A nanobody against a Rhodococcus YbaB/EbfC protein

The target is a YbaB/EbfC DNA-binding family protein from Rhodococcus, or possibly one domain of it: MTEPLEGLISRGQRALNSMQGAAETLAGLRIVHRSPDGVVEVEVDSHGAVVGLDLAPDLTRESASRLGSIIVATAETAARDALARREVILRDMQSSLTET

The starting binder is a 126-residue nanobody: EVQLVESGGGLVQPGGSLRLSCAASGRTSSIQIMAWFRQAPGQEREFVAGIDWGGSRTLYADSVRGRFTNSRDNSKNTLYLQMNSLRAEDTAVYYCAASIRYYYDDWDDEARYDYWGQGTLVTVSS

Modelled complex:
Amino acid sequence: MTEPLEGLISRGQRALNSMQGAAETLAGLRIVHRSPDGVVEVEVDSHGAVVGLDLAPDLTRESASRLGSIIVATAETAARDALARREVILRDMQSSLTET
Amino acid sequence: EVQLVESGGGLVQPGGSLRLSCAASGRTSSIQIMAWFRQAPGQEREFVAGIDWGGSRTLYADSVRGRFTNSRDNSKNTLYLQMNSLRAEDTAVYYCAASIRYYYDDWDDEARYDYWGQGTLVTVSS
Repeated sequence: MTEPLEGLISRGQRALNSMQGAAETLAGLRIVHRSPDGVVEVEVDSHGAVVGLDLAPDLTRESASRLGSIIVATAETAARDALARREVILRDMQSSLTET
Repeated sequence: EVQLVESGGGLVQPGGSLRLSCAASGRTSSIQIMAWFRQAPGQEREFVAGIDWGGSRTLYADSVRGRFTNSRDNSKNTLYLQMNSLRAEDTAVYYCAASIRYYYDDWDDEARYDYWGQGTLVTVSS
């Protein structure tokens, strides 16, 4: 005899699958930003943490202070975009949960 | 892994219209950018249009701006390219491409794209 508990378990399993899918997408998310002058390229994960940094091969005309400022600004922009993209991924998961 | 399949190519007269489709399958949740490229005979492949798959940003090559429109159907994981006011110079094989990394700039760089379709031929001739 099927009872309300069996329905609750099925809904829980579908929700878990949807959340696991979002978690996998977030775990693989990489956001890449290049500075306007092309000197710096930063890669961040879904939390905005820097996981990669590429610098132009010829930096002889850049001061250390200016380069540091470019790196920070580029990383900040990438992190802001990562937060925005995380929101989209989570919103898609939320929509999936409400379609039952 | 992601698979991309283009369709909708064909023969059309100048001034006519076509709509291309690119159906994505596999791990489609990993897609961040989708784009159309094209290659005319004897030419290098060139960027046509791109779309931020997770957002609403779109970019167009100057040669197609105002005539071509990118759009997507999230429920079908399908990218569309509506091509209006077609010209002879639009004759090319059109390729769909997808990136699993989000790049803010340089969407016209082929190296940014991880997966490619087989192409669909569009011929504009009277």

Residues are numbered sequentially along each chain, not by an antibody scheme. The site on the target includes a loop (Leu29, Arg30), strands (Ile31 to Arg34, Glu41) and helices (among them Glu24, Thr25, Arg85 and Val88). The binder's CDR3 starts out lying along the strand at target Val32, while CDR1 and CDR2 reach target Arg85. All structures and binding outcomes here are computed predictions, not measurements. Each round mutates the template, the best design so far, and is compared with it.

Round 1. The first mutation is Gln32Met in CDR1, where the glutamine hydrogen-bonds to target Arg85. It leaves predicted binding about unchanged, and the template stays. Methionine gives up the hydrogen bond and rests against target Leu29, so a hydrophobic contact may be making up for a polar one.

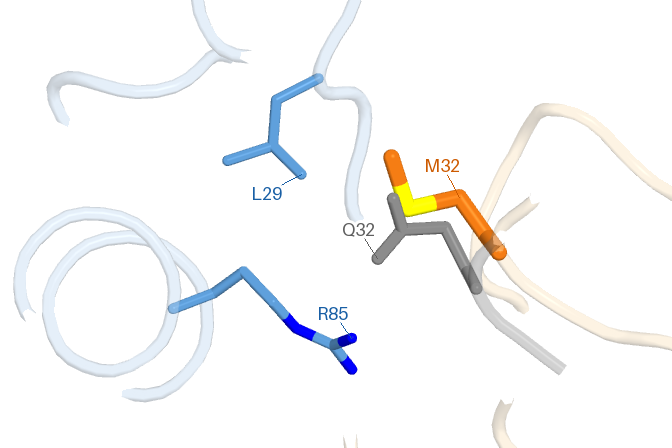
Gln32Met near target Leu29 and Arg85, with the old side chain gray, the new one orange and target residues blue. In every panel, a dashed line is a polar contact in that particular model; the description keeps to bonds found in a majority of the models.

Round 2. Arg101Tyr and Tyr103Arg are made together in CDR3. Arg101 lies against target Arg30 and Val32 and forms a salt bridge with target Glu43, while Tyr103 also touches that valine. The variant is predicted to bind less strongly than the template and is dropped. It has no reliable pose. Losing the salt bridge or setting a charge beside the valine could each be responsible.

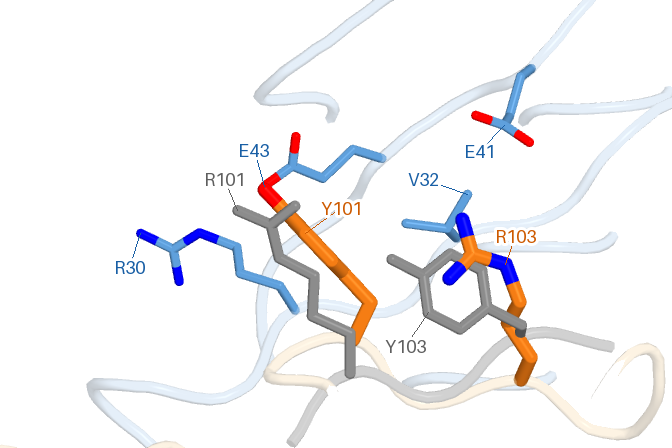
Arg101Tyr and Tyr103Arg with target Arg30, Val32, Glu41 and Glu43.

Round 3. Ser29Gly in CDR1 accompanies Tyr103Trp. The serine grazes target Thr25, and the tyrosine lies on target Val32. Relative to the template, the pair weakens the modelled association and is not kept. The model cannot place the variant with confidence. Tryptophan may be too large here, or glycine may loosen CDR1.

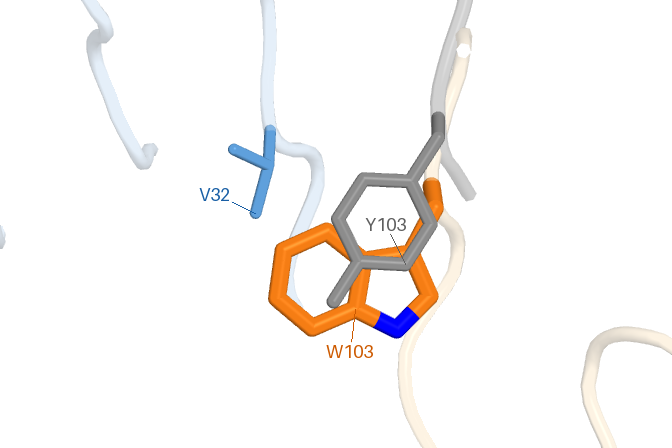
Tyr103Trp beside target Val32.

Round 4. Tyr103Met alone replaces the ring on target Val32 with a flexible, nonpolar chain. The computed verdict is stabilizing for binding, and this variant becomes the template. Methionine only brushes the valine, so the contacts do not explain the gain. A slimmer side chain may let CDR3 settle more easily against the strand.

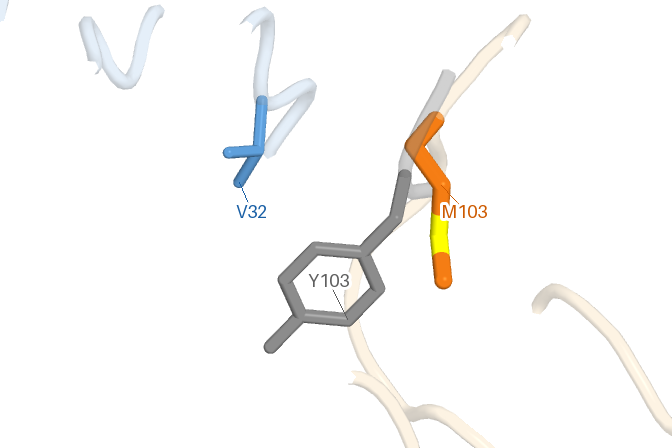
Tyr103Met beside target Val32.

Round 5. Asp52Met in CDR2 and Asp106Tyr in CDR3 replace aspartates that form salt bridges with target Arg85 and Arg34, respectively. Compared with the template, the pair is predicted to reduce affinity greatly, and it is discarded. No dependable pose emerges. Neither new side chain can balance an arginine's charge, a likely cause, although the two losses cannot be weighed separately.

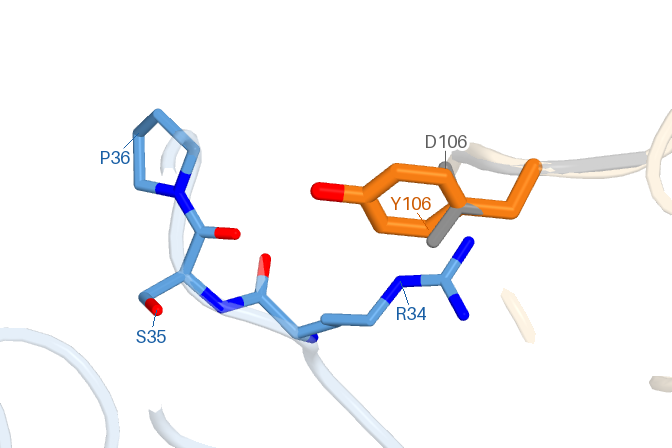
Asp106Tyr, laid onto the template's pose, with target Arg34, Ser35 and Pro36.

Round 6. Gln32Phe changes the CDR1 glutamine, which in this template touches target Leu29 as well as hydrogen-bonding to target Arg85. The mutation sharply weakens predicted binding and is set aside. The binder's placement becomes uncertain. Since methionine was tolerated without the hydrogen bond, the bulk and rigidity of the ring are the likelier problem.

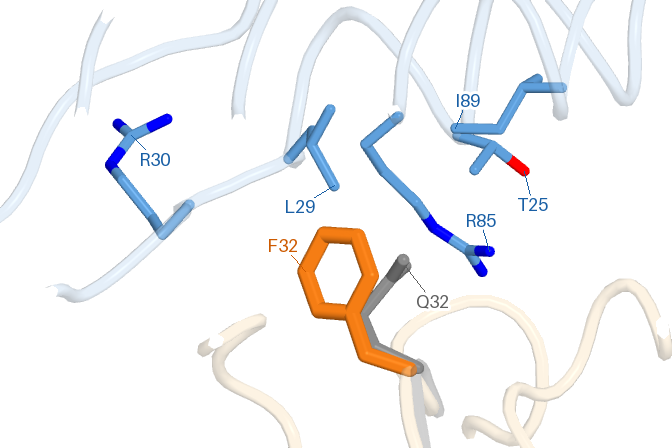
Gln32Phe, laid onto the template's pose, with target Thr25, Leu29, Arg30, Arg85 and Ile89.

Round 7. Tyr104Trp and Asp109Thr both fall in CDR3. The tyrosine makes glancing contact with target Val32 and Asp81, and the aspartate forms a salt bridge with target Arg34. This variant is expected to bind far less strongly, so the template stands. Its pose is unresolved. The larger ring may crowd the strand, and threonine removes a negative charge from beside the arginine; either could matter.

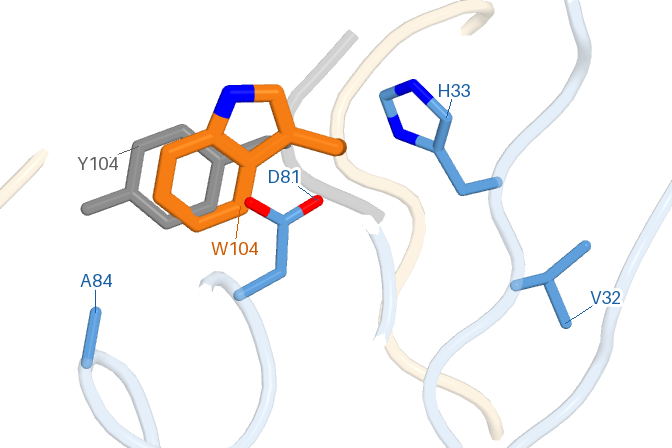
Tyr104Trp with target Val32, His33, Asp81 and Ala84.

Round 8. Ser56Phe enlarges a CDR2 residue that only just reaches target Val88. Relative to the template, it greatly weakens the predicted association and is not carried forward. The model finds no convincing arrangement for the complex. A nearby valine might seem to invite a hydrophobic partner, but there may be too little room for a ring, or the CDR2 turn may need a small residue.

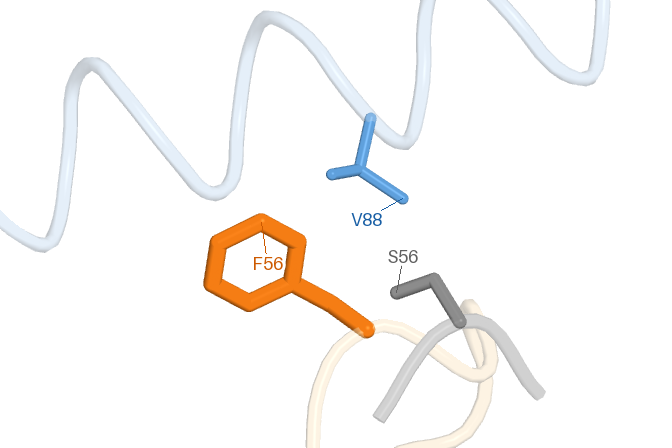
Ser56Phe near target Val88.

Round 9. Tyr102Phe removes a hydroxyl from a CDR3 residue whose backbone hydrogen-bonds to the backbone of target Arg30 and Val32, and which leans on target Arg85. The modelled effect is destabilizing for binding, and the tyrosine stays. No firm pose is obtained. Phenylalanine could make the same backbone bonds, which suggests that the hydroxyl matters, though the template's contacts show no specific partner for it.

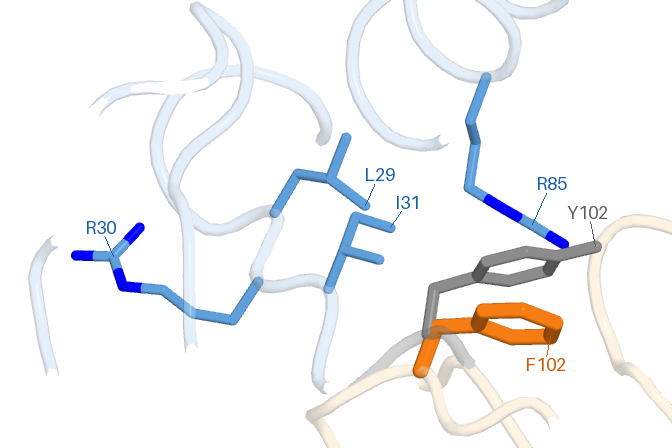
Tyr102Phe with target Leu29, Arg30, Ile31 and Arg85.

Round 10. Asp52Gln is combined with Ser56Phe in CDR2, altering the salt bridge to target Arg85 and the light contact with target Val88. Compared with the template, the pair is predicted to reduce affinity steeply and is dropped. There is no reliable pose to inspect. Ser56Phe was highly unfavorable alone, so this round says little about whether a neutral amide can replace the aspartate.

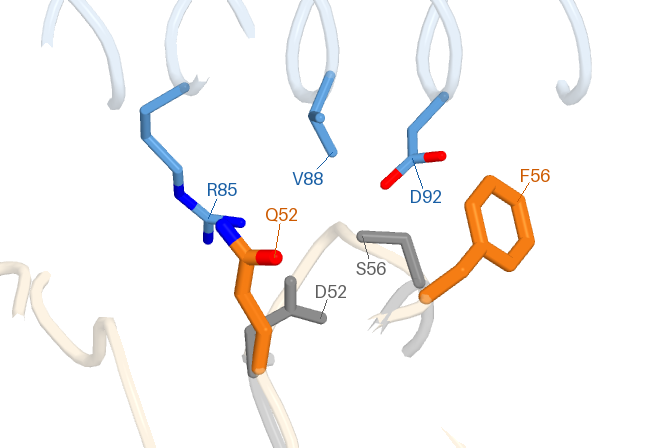
Asp52Gln and Ser56Phe, laid onto the template's pose, with target Arg85, Val88 and Asp92.

Round 11. Arg101His and Arg112Lys replace two CDR3 arginines. In this template Arg101 rests on target Arg30 and Val32, while Arg112 forms a salt bridge with target Glu41 but also sits near the like charge of target Arg34. Together the mutations weaken predicted binding by a wide margin, and neither is kept. The variant cannot be positioned confidently. Histidine lacks arginine's reach, and lysine retains the positive charge that may repel target Arg34, but their effects are not separated.

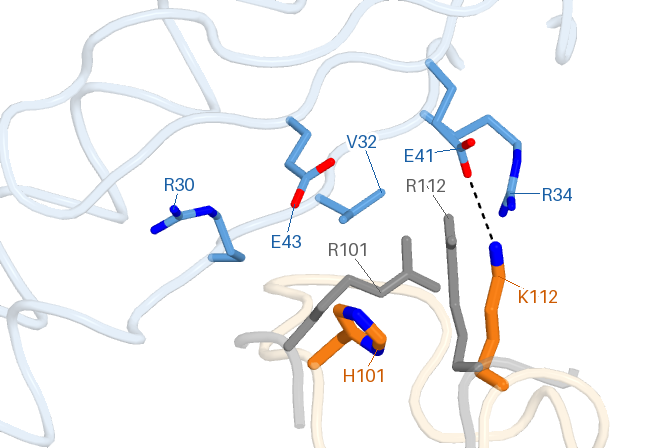
Arg101His and Arg112Lys with target Arg30, Val32, Arg34, Glu41 and Glu43.

Round 12. Gly54Ile in CDR2 is paired with Tyr104Asn in CDR3. The glycine lightly touches target Arg85 and Asp92, as the tyrosine does target Val32 and Asp81. The variant is predicted to bind more strongly and becomes the template. Ile54 now packs against target Arg85 and Val88. Asn104 makes a backbone-to-backbone hydrogen bond with target Val32, lies against and hydrogen-bonds to target His33, and bonds to the backbone of target Arg34. Added nonpolar contact on the helix and longer pairing along the strand could both contribute, so neither mutation gets sole credit. The gain comes even though binder Asp106 is now near the like charge of target Glu41.

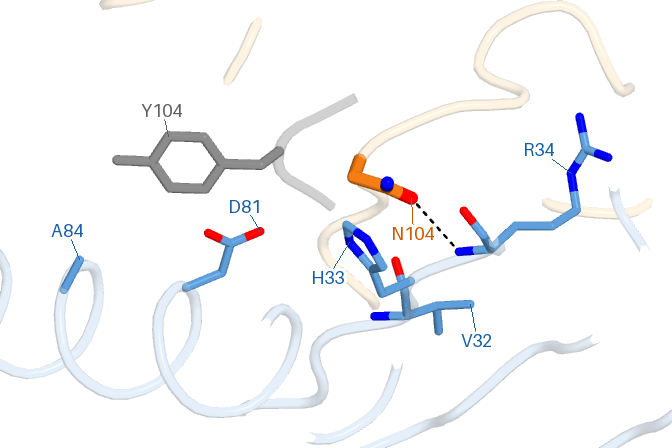
Tyr104Asn with target Val32, His33, Arg34, Asp81 and Ala84.

Round 13. Arg101Leu changes a residue that touches target Arg30 and Val32 and, in this template, again forms a salt bridge with target Glu43. The mutation weakens the computed association relative to the template, and the arginine stays. Leucine keeps both packing contacts but loses the salt bridge. Packing alone therefore seems insufficient, consistent with the earlier variants carrying tyrosine or histidine here.

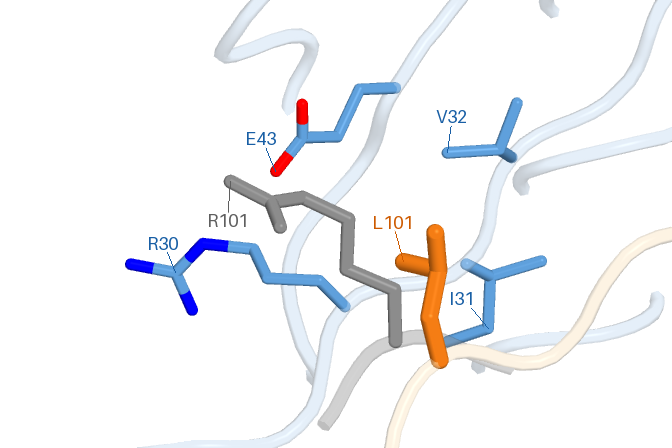
Arg101Leu with target Arg30, Ile31, Val32 and Glu43.

Round 14. Gln32Asn shortens the CDR1 side chain that contacts target Leu29 and hydrogen-bonds to target Arg85. The predicted verdict is roughly neutral for binding, and the template is unchanged. Asparagine holds the hydrogen bond and loses the leucine contact, the reverse of methionine. Either interaction appears sufficient when the side chain is modest in size.

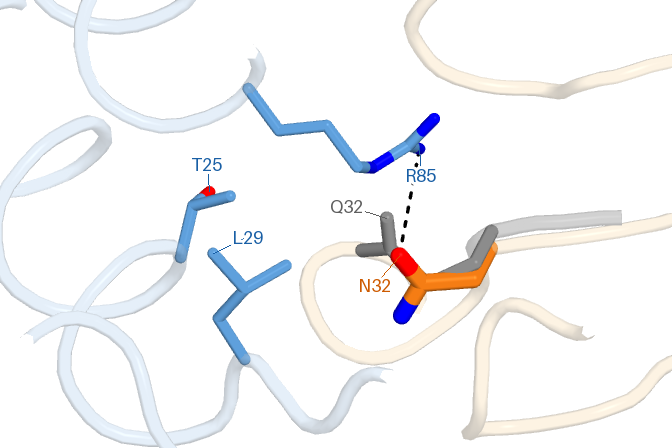
Gln32Asn with target Thr25, Leu29 and Arg85.

Round 15. Arg27Gln removes the charge from a CDR1 residue that forms a salt bridge with target Glu24. It is predicted to preserve affinity at about the template's level and is not adopted. Glutamine makes no lasting contact with the target. The salt bridge evidently adds little, perhaps because it is exposed to water at the edge of the site.

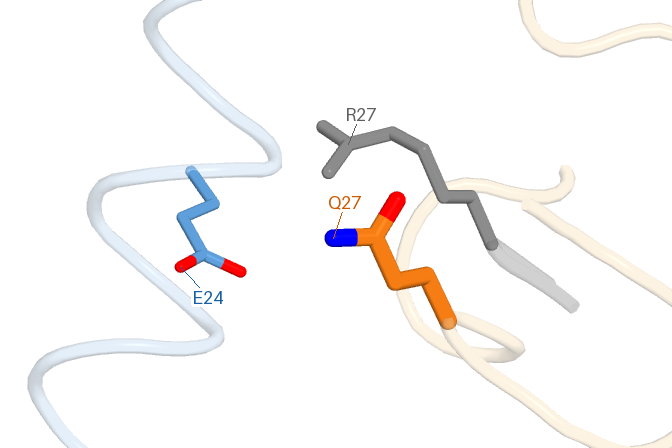
Arg27Gln near target Glu24.

Round 16. Arg112Ile replaces the CDR3 arginine that pairs with target Glu41 while lying close to target Arg34. The mutation strengthens predicted binding, and the variant becomes the template. Isoleucine itself has no steady contact with the target, but binder Ser30 now packs against target Thr25, and binder Met103 against target Val32. Relief of repulsion from target Arg34 may outweigh the lost salt bridge and let the loops seat better. The lysine in round 11 would not have offered that relief.

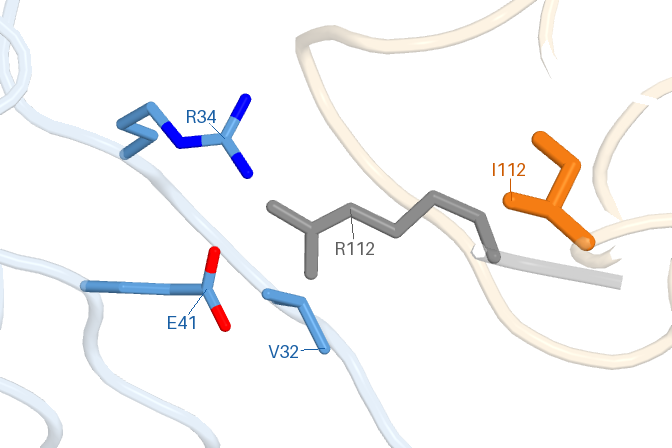
Arg112Ile with target Val32, Arg34 and Glu41.

Round 17. Tyr102Pro and Asp105Tyr are made together in CDR3. Tyr102 pairs with the backbone of target Arg30 and Val32 and lies against target Ile31 and Arg85; Asp105 forms a salt bridge with target Arg34. The variant is expected to bind much less strongly than the template and is discarded. It yields no trustworthy pose. Proline lacks both the ring hydroxyl and the backbone NH used in strand pairing, and the second mutation removes a salt bridge, so both are plausible causes.

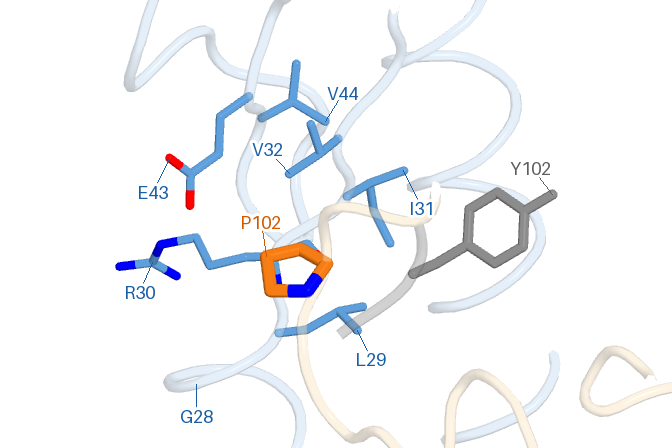
Tyr102Pro, laid onto the template's pose, with target Gly28 to Val32, Glu43 and Val44.

Round 18. Gln32Arg in CDR1 accompanies Ile100Leu in CDR3. The glutamine touches target Leu29 and hydrogen-bonds to target Arg85, and the isoleucine skims the same leucine. Relative to the template, the pair greatly weakens the modelled association and is not kept. The pose is again uncertain. A large, positive side chain beside target Arg85 is a likely culprit, though an effect of Ile100Leu cannot be excluded.

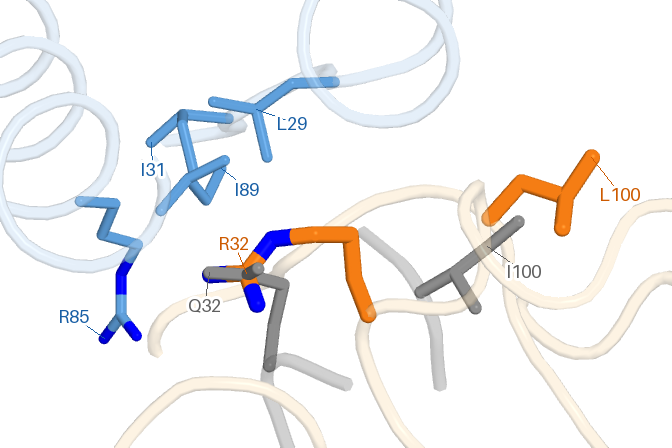
Gln32Arg and Ile100Leu with target Leu29, Ile31, Arg85 and Ile89.

The best design overall is the round 16 variant, carrying Gly54Ile, Tyr103Met, Tyr104Asn and Arg112Ile. It is predicted to bind far better than the starting nanobody, with moderate confidence in the modelled interface.

Its sequence is: EVQLVESGGGLVQPGGSLRLSCAASGRTSSIQIMAWFRQAPGQEREFVAGIDWIGSRTLYADSVRGRFTNSRDNSKNTLYLQMNSLRAEDTAVYYCAASIRYMNDDWDDEAIYDYWGQGTLVTVSS

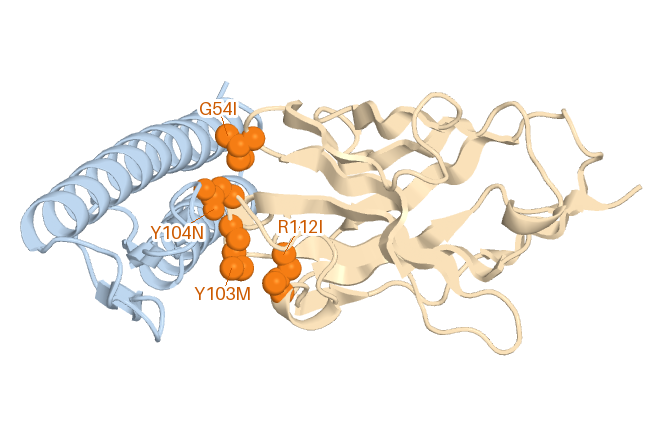
The final complex, with the target pale blue, the binder pale orange and the side chains that differ from the start as orange spheres.

For this target, the predictions favor a CDR3 that pairs backbone to backbone with target Arg30 and Val32, here through binder Tyr102 and Asn104. They prefer tyrosine to phenylalanine at binder position 102, arginine to leucine at 101, and flexible methionine to tyrosine at 103. A small amide at 104, along the target strand, and a nonpolar side chain at 54, against target Arg85 and Val88, are favored as a pair.

The two target arginines, Arg85 and Arg34, appear to want acidic partners: binder Asp52 for the former, and binder Asp105 and Asp106 for the latter. Aspartates were only ever replaced alongside other mutations, so their individual worth is uncertain. Binder position 112 does better with uncharged isoleucine than with arginine, position 32 accepts glutamine, asparagine or methionine, and the charge at 27 seems dispensable. The predictions argue against bulky rings at binder positions 32 and 56 and against positive charge near target Arg34. More tentatively, they disfavor positive charge beside target Arg85 and proline in the segment that pairs with the strand.